# Designing a minibinder for RNA pseudouridine synthase

The target is RNA pseudouridine synthase: MSAAFELIAQTPEFVVLNKAAGVSFHSEQGAGLVVQAEQTLGYKLFPVHRLDKVTSGLIVLARSSAVAAELTQQFSRHQVEKYYLALSMHKPAKKQGWVKGDMAPARRGAWKLLKTQQNPAVSYFISQGFADLPARAFLIKPFSGKTHQIRVALKSIGAAIAGDALYLGGEADRVYLHAYALRFCLYQTEYHYVQAPTAGTLFQQLVQSEGLSAWSQPWQLNWPNYTLPKQVNI

The starting binder is: VISREEVLEILDETFDKIGPLSEEFVELSDEILEAVDNAKNADDLDALFDVAYKFYRKFAKHESERVQDLVFDAWELTLEFIAERQ

A model of the two together, with the target as the first chain:
Amino acid sequence: MSAAFELIAQTPEFVVLNKAAGVSFHSEQGAGLVVQAEQTLGYKLFPVHRLDKVTSGLIVLARSSAVAAELTQQFSRHQVEKYYLALSMHKPAKKQGWVKGDMAPARRGAWKLLKTQQNPAVSYFISQGFADLPARAFLIKPFSGKTHQIRVALKSIGAAIAGDALYLGGEADRVYLHAYALRFCLYQTEYHYVQAPTAGTLFQQLVQSEGLSAWSQPWQLNWPNYTLPKQVNI
Amino acid sequence: VISREEVLEILDETFDKIGPLSEEFVELSDEILEAVDNAKNADDLDALFDVAYKFYRKFAKHESERVQDLVFDAWELTLEFIAERQ
């Protein structure tokens, strides 16, 4: 029996949860993550960003209106550093680099990547293969926050995420996407959080083999810079 | 700078997806817009936050992922409006 989340941090301003895969952020047919967290912790919590239902990992909830507004603005302006971990059983067209492109709806709730870049989804990734793991690990830094952005990005380079039926990633015991690390400033204090995935046979093997040791502090890696187009109108 | 018109636009787009017969959606949308129009001080911004949160909690549970996304976007935009004025 698995819990919907694990409490990672509790400050006067916010909480950090480790969301279980398959738990809805929104309250669909039952209480969603936010409602369940409020029920467990005993106070109101305000969403400031979200994860797909299939995605496990770090999520921040605000404890007050002022913090909710501030953090929401930071997420929408891409001032929060986000790092995702994914696994694919397919060989990518490239082992690292940018994925950029506008996104449009496709069939059955999927999204597709276009070649135009009017308001693009932007991610940079690095990856690592392992002799003893039948999957390649991807560490992804998104510079935008579009629906299914990472799932679409990996599909576009031929490395659809393992278990992601919507994007043809092959059968697996979960969708292998995890919100691995966050780094942000709030009221002049820097916060960072890293949580290794705990569910999924391939994630467990990766963690047990120390395969994430080089990525233990992802913000210290040599990431390229990207600035989303500034609004030049006055 | 988030304007009233931007808030109206996202609420209208969400309405198109939910359907024209949702009385509660219309009521909460109108309350949000009125609170946006009346936002002059911290108490006004708190009132806007409360109605935006009520709107989010009511409609984020919609079965359609597209509607969920729009409802969250409306919530996010309203909070950005608040952040710029606090």
């Amino acid at each position: 029996m698995s819990a919907a989340f694990e409490l990672i941090a509790q400050t006067p301003e916010f909480v950090v949860l480790n969301k279980a895969a398959g738990v809805s952020f929104h309250s669909e047919q039952g209480a969603g993550l936010v409602v369940q967290a409020e029920q467990t912790l005993g106070y109101k919590l305000f969403p400031v960003h979200r994860l797909d239902k299939v995605t496990s990992g770090l999520i921040v909830l605000a404890r007050s209106s002022a913090v909710a507004a501030e953090l929401t603005q930071q997420f929408s302006r891409h001032q929060v550093e986000k790092y995702y971990l994914a696994l694919s059983m397919h060989k990518p067209a490239k082992k690292q680099g940018w994925v950029k492109g506008d996104m449009a709806p496709a069939r059955r709730g999927a999204w597709k990547l276009l070649k135009t870049q009017q308001n693009p989804a932007v991610s940079y990734f690095i990856s690592q293969g392992f002799a003893d793991l039948p999957a390649r690990a991807f560490l992804i830094k998104p510079f935008s926050g579009k629906t299914h952005q990472i799932r679409v990005a990996l599909k576009s380079i031929g490395a659809a995420i393992a278990g992601d039926a919507l994007y043809l990633g092959g059968e697996a015991d979960r969708v292998y996407l995890h919100a691995y690390a966050l780094r942000f400033c709030l009221y002049q204090t820097e916060y960072h959080y890293v949580q290794a995935p705990t569910a999924g046979t391939l994630f467990q093997q990766l963690v047990q083999s120390e395969g994430l040791s080089a990525w233990s502090q992802p913000w210290q890696l040599n990431w390229p810079n990207y600035t989303l187009p500034k609004q030049v109108n006055i | 700078v988030i304007s009233r018109e931007e808030v109206l636009e996202i609420l209208d787009e969400t309405f198109d997806k939910i359907g024209p017969l949702s009385e509660e959606f219309v009521e909460l949308s109108d309350e949000i817009l009125e609170a946006v129009d009346n936002a002059k001080n911290a108490d006004d911004l708190d009132a806007l936050f409360d109605v935006a949160y009520k709107f989010y909690r009511k409609f984020a549970k919609h079965e359609s992922e597209r509607v969920q996304d729009l409802v969250f976007d409306a919530w996010e935009l309203t909070l950005e409006f608040i952040a710029e004025r606090q």

All structures here are computed, and each substitution's effect is inferred from a predicted interface rather than measured.

## Helix 4 and the binder's tail

Q: What does valine in place of the binder's Phe72 do?

A: It is predicted to weaken binding greatly. In the starting design, our first template, the phenylalanine ring rests against the target's Pro47, His49 and Arg50. The mutant cannot be placed reliably on the target, perhaps because valine is too short to fill that space.

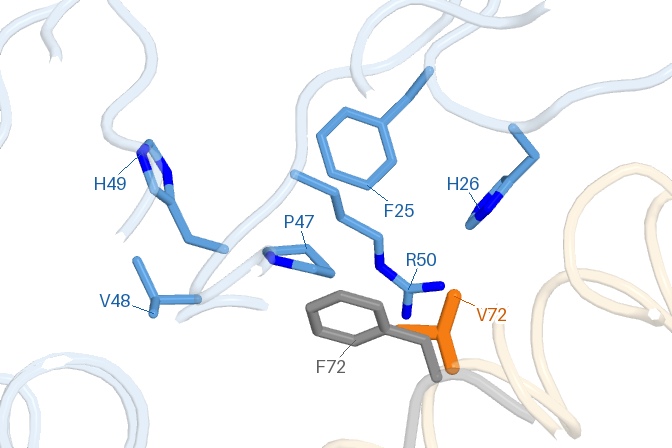
Valine (orange) in place of Phe72 (gray), overlaid on the template's pose, with target residues including Pro47, His49 and Arg50 in blue. Dashes in these pictures mark polar contacts in a single prediction; a bond that most other predictions lack is treated as absent in the text.

Q: What about arginine in place of Gln86, at the binder's tip?

A: Predicted binding is about the same. Glutamine only grazes the target's Ala66 and Ala69, and arginine is similarly loose beside these and Ser65, so little seems to be gained or lost.

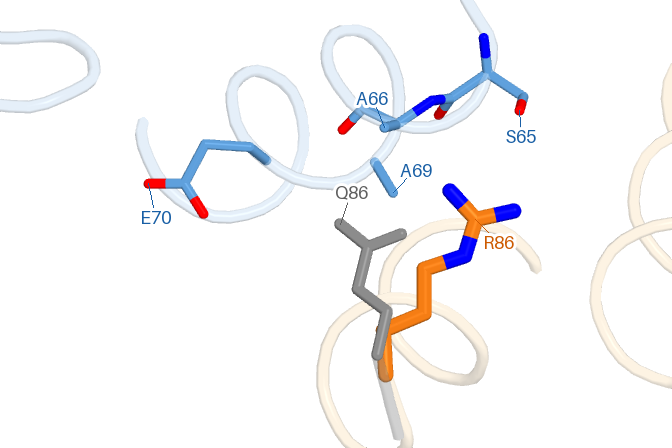
Arginine in place of Gln86, near the target's Ser65, Ala66 and Ala69.

Q: How does aspartate in place of Glu80 fare?

A: This mutant is predicted to bind more weakly. Glutamate lies against the target's Ser76 and hydrogen-bonds to it. The shorter aspartate keeps that bond, adds one to the target's Gln73 and forms a salt bridge with Arg77, but loses the packing. Polar contacts must compete with water and may be poor compensation.

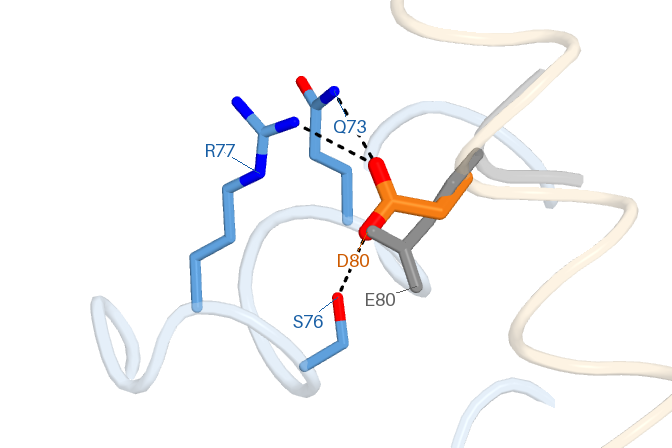
Aspartate in place of Glu80, with the target's Gln73, Ser76 and Arg77.

Q: And serine in place of Asp69, earlier in helix 4?

A: Binding is predicted to weaken. Aspartate presses against the target's Arg50, forms a salt bridge with it and hydrogen-bonds to Thr147. Serine offers only a hydrogen bond to Arg50, probably too little to replace both packing and charge pairing.

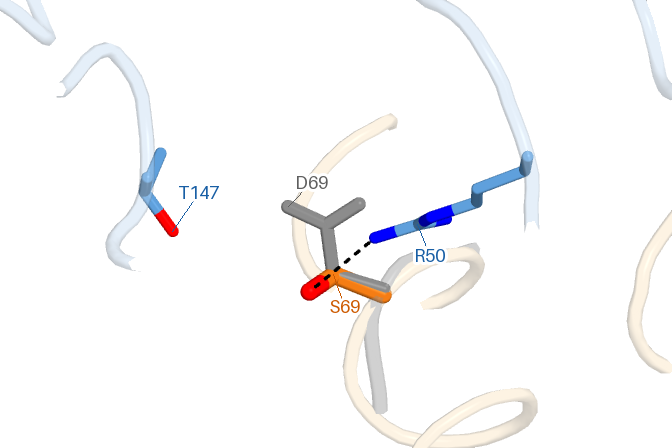
Serine in place of Asp69, beside the target's Arg50 and Thr147.

Q: What happens with histidine in place of Glu84?

A: The mutant is predicted to bind more weakly. Glutamate only brushes the target's Gln73 and Arg77. Histidine gains a hydrogen bond to Arg77, while the binder's Leu79 loses contact with the target's Ala69. That loss, or the removal of a negative charge near arginine, may outweigh the new bond.

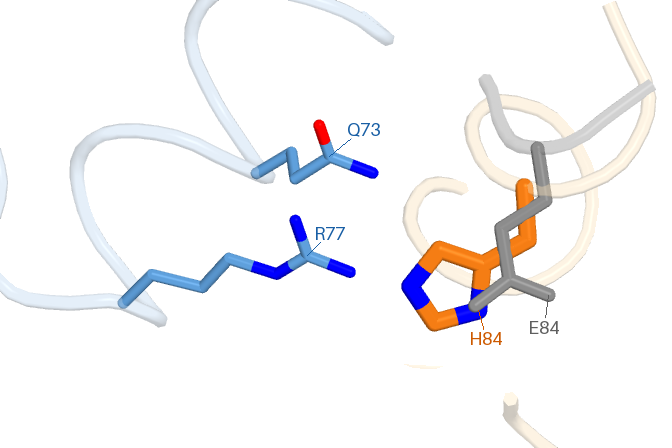
Histidine in place of Glu84, near the target's Gln73 and Arg77.

## Across helices 3 and 4

Q: What is the effect of tyrosine in place of Ala60, on helix 3?

A: It is predicted to weaken binding sharply. Alanine's methyl group sits against the target's His26, and with tyrosine no dependable bound arrangement emerges. There is probably too little room for an aromatic ring.

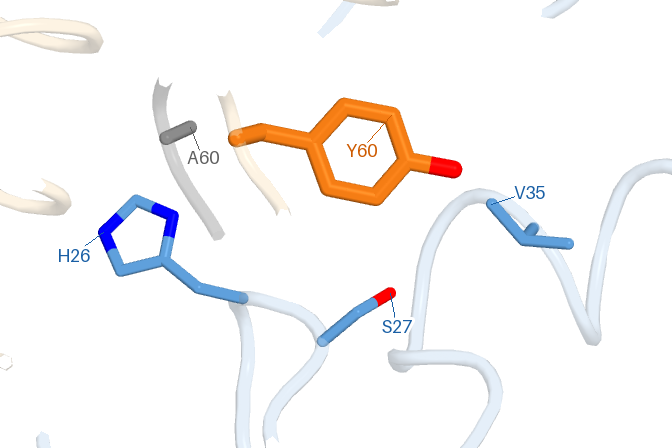
Tyrosine in place of Ala60, with the target's His26, Ser27 and Val35.

Q: Back on helix 4, what about leucine in place of Glu84?

A: This mutant is predicted to bind far more weakly. Both side chains merely skim the target's Gln73 and Arg77, so the contacts do not explain the drop. Leucine and histidine both remove a negative charge, which suggests that attraction to Arg77 matters.

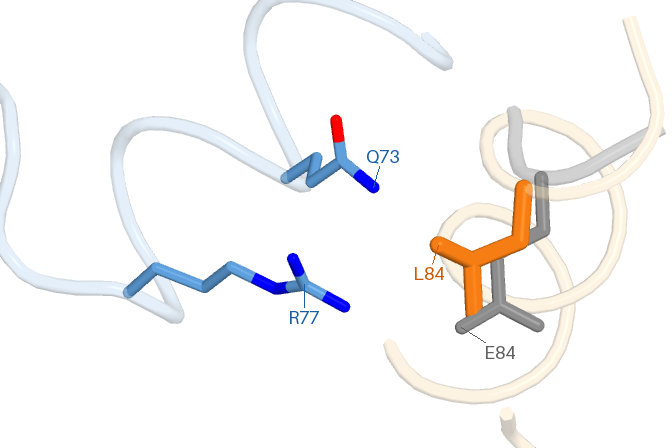
Leucine in place of Glu84, near the target's Gln73 and Arg77.

Q: How does glutamate in place of Trp75 compare?

A: Predicted binding is much weaker. Tryptophan covers the target's Pro47 and donates a hydrogen bond to its backbone. Glutamate has neither the broad ring nor the donor, which may be why the mutant's position on the target is uncertain.

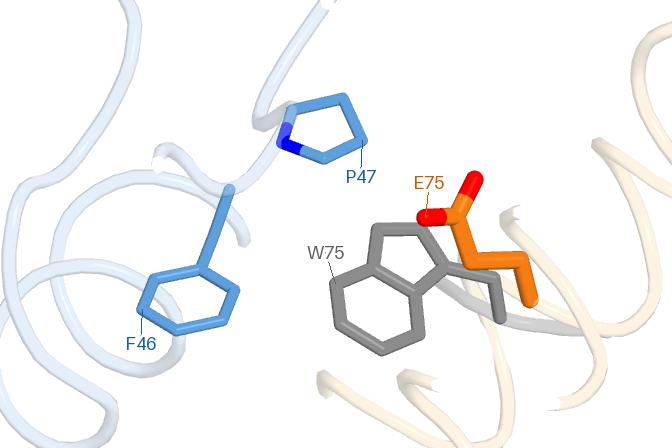
Glutamate in place of Trp75, overlaid on the template's pose beside the target's Phe46 and Pro47.

Q: What does valine in place of Glu80 do?

A: It is predicted to strengthen binding, and this mutant becomes the template. Glutamate's contacts with the target's Ser76 give way to valine resting against Gln73. Together with the aspartate result, this suggests that packing counts for more here than hydrogen bonds or negative charge.

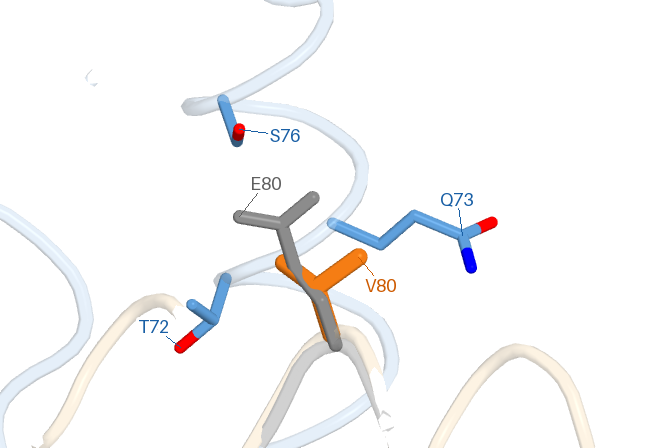
Valine in place of Glu80, with the target's Thr72, Gln73 and Ser76.

Q: With Val80 carried forward, how does leucine in place of Asp69 fare?

A: Predicted binding is essentially unchanged, so Asp69 stays. Leucine gives up the salt bridge but lies against the target's Arg50 and Thr147, while the binder's Gln68 loses a hydrogen bond to the target's Glu28. Nonpolar contact can apparently stand in for the charge pair, a trade serine may be too small to make.

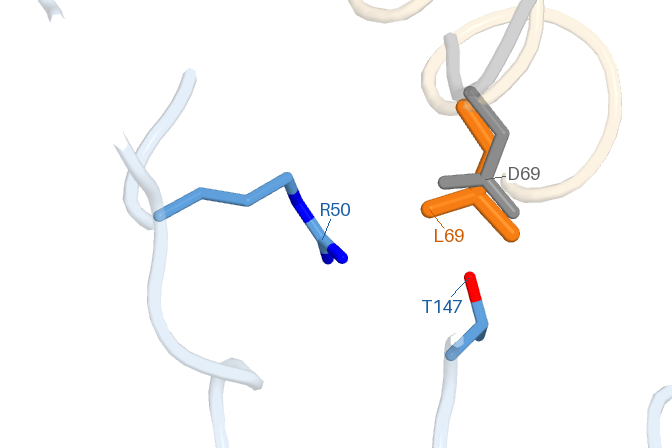
Leucine in place of Asp69, beside the target's Arg50 and Thr147.

## Facing the target helix around Ala69 and Thr72

Q: What follows from proline in place of Glu76?

A: Binding is predicted to weaken greatly. Glutamate leans on the target's Thr72 and Ser76, whereas the mutant yields no trustworthy complex. Proline lacks the backbone hydrogen that helical bonding needs, so it probably distorts the middle of helix 4.

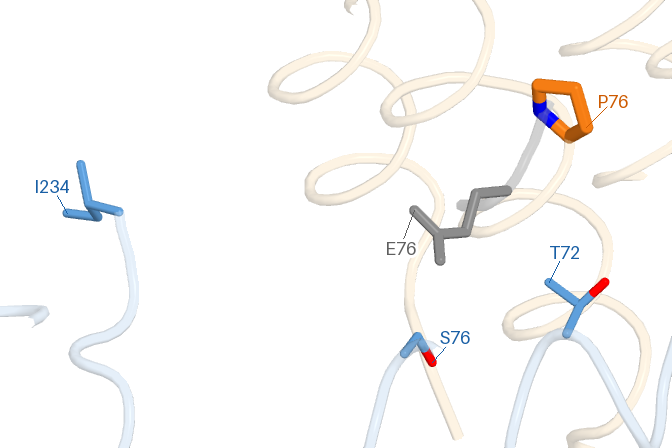
Proline in place of Glu76, with the target's Thr72, Ser76 and Ile234.

Q: And leucine in place of Ala83?

A: The mutant is predicted to bind far more weakly. Alanine tucks against the target's Ala69 and Gln73, and with leucine the binder has no reliable placement. The helices seem to approach too closely for a larger side chain.

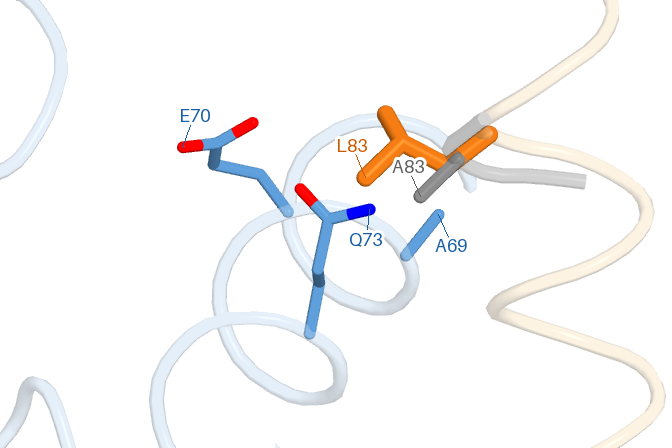
Leucine in place of Ala83, near the target's Ala69, Glu70 and Gln73.

Q: One turn back, what about alanine in place of Leu79?

A: This substitution is predicted to weaken binding severely. Leucine spans the target's Ala68, Ala69 and Thr72, but alanine reaches only Thr72. Elsewhere, the binder's Tyr53 gains a hydrogen bond to the target's Leu45 backbone, and its Gln68 loses one to the target's Glu28. The lost hydrophobic contact is the likeliest cause.

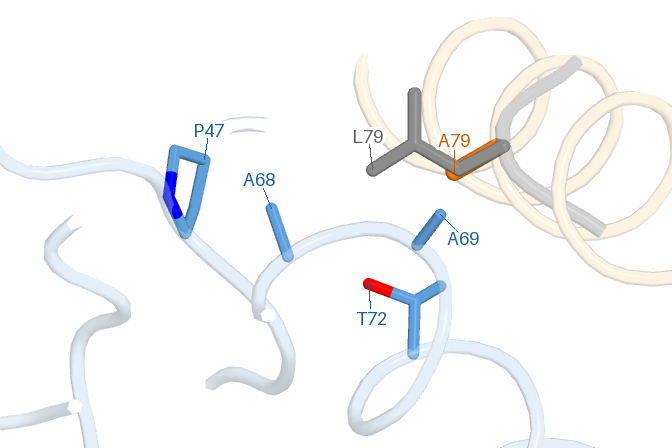
Alanine in place of Leu79, with the target's Ala68, Ala69 and Thr72.

## The target's Pro47 loop and the surrounding surface

Q: What happens with tryptophan in place of the binder's Phe72?

A: The mutant is predicted to bind more tightly and becomes the template. Tryptophan keeps contact with the target's Pro47, His49 and Arg50, leaves Phe25 and His26, and reaches Val48. The binder's Gln68 also parts from the target's His26 and Glu28, and its Asp69 stops pressing on the target's Arg50. Given these losses and the valine result, a broad aromatic surface seems especially well suited to this loop.

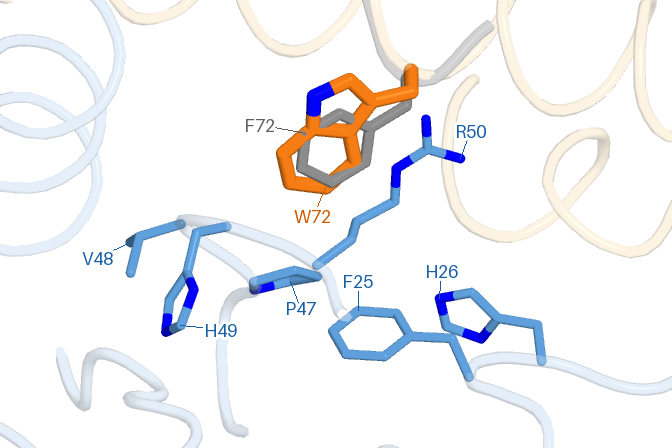
Tryptophan in place of Phe72, with the target's Pro47, Val48, His49 and Arg50.

Q: How does arginine in place of Ile10, on helix 1, fare?

A: It is predicted to strengthen binding and joins Trp72 and Val80 in the template. Isoleucine has no consistent target contact, and arginine just reaches the target's terminal Asn233 and Ile234. Meanwhile, the binder's Asp69 gains a hydrogen bond to the target's Thr147, and its Gln86 settles against the target's Ala66. Arginine's own contacts explain little, so the benefit may be indirect.

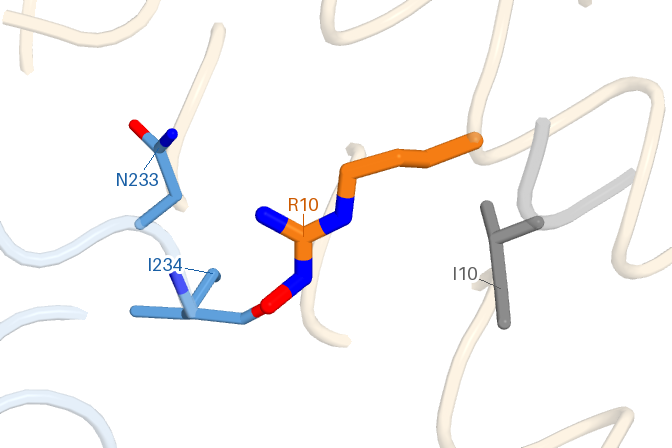
Arginine in place of Ile10, near the target's Asn233 and Ile234, with the previous binder overlaid on the new pose.

Q: What does valine in place of Ala83 do?

A: Predicted binding is far weaker. Valine still meets the target's Ala69 and Gln73, but the binder's Ile82 loses contact with Ala69, and its Gln86 loses both packing and a backbone hydrogen bond at the target's Ala66. As with leucine, extra bulk probably pries the helix end away.

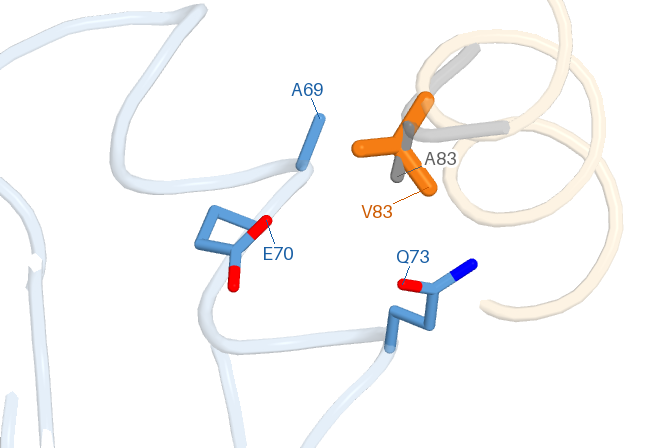
Valine in place of Ala83, near the target's Ala69, Glu70 and Gln73.

Q: And threonine in place of Tyr53, on helix 3?

A: The mutant is predicted to bind about as tightly, and Tyr53 is retained. Threonine keeps contact with the target's Phe46 but drops the hydrogen bond to Glu38. New contacts may compensate: the binder's Arg57 hydrogen-bonds to the target's Leu45 backbone, while its Trp75 and Glu76 meet the target's Pro47 and Ile234, respectively.

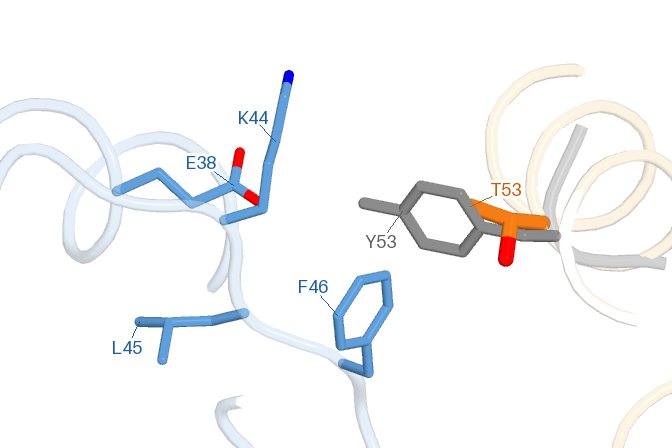
Threonine in place of Tyr53, with the target's Glu38, Leu45 and Phe46.

## What this target wants

The best design combines Arg10, Trp72 and Val80, and is predicted to bind far more tightly than the start: VISREEVLERLDETFDKIGPLSEEFVELSDEILEAVDNAKNADDLDALFDVAYKFYRKFAKHESERVQDLVWDAWELTLVFIAERQ

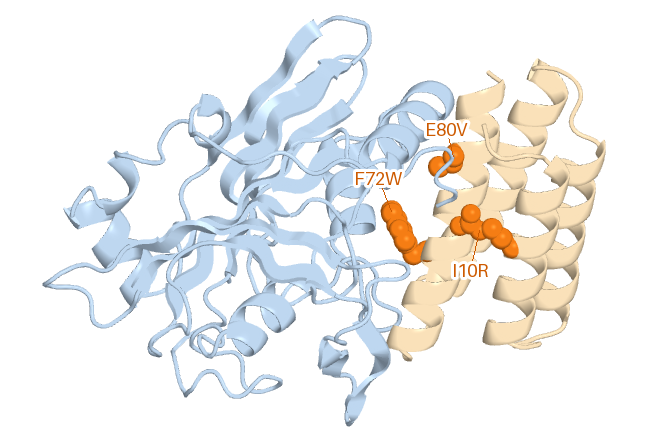
The whole final complex, with the target pale blue, the binder pale orange and side chains that differ from the start as orange spheres.

The predictions favor an interface carried largely by the binder's helix 4. Large aromatics at binder positions 72 and 75 suit the target's Pro47 loop, while leucine at 79 and a small alanine at 83 fit the target helix around Ala69. Helix 3 keeps a small Ala60 against the target's His26. The binder's Phe49, Tyr56 and Arg57 also make contact, though their preferences are untested.

Around this core, the predictions favor valine over an acid at binder position 80, arginine over isoleucine at 10, and glutamate at 84, which forms a salt bridge with the target's Arg77 in the final model. Binder position 69 accepts aspartate or leucine better than serine, 53 tolerates threonine, and 86 tolerates arginine. The changes to avoid are added bulk at 60 or 83, smaller side chains at 72, 75 or 79, loss of the acid at 84, and proline in the middle of helix 4.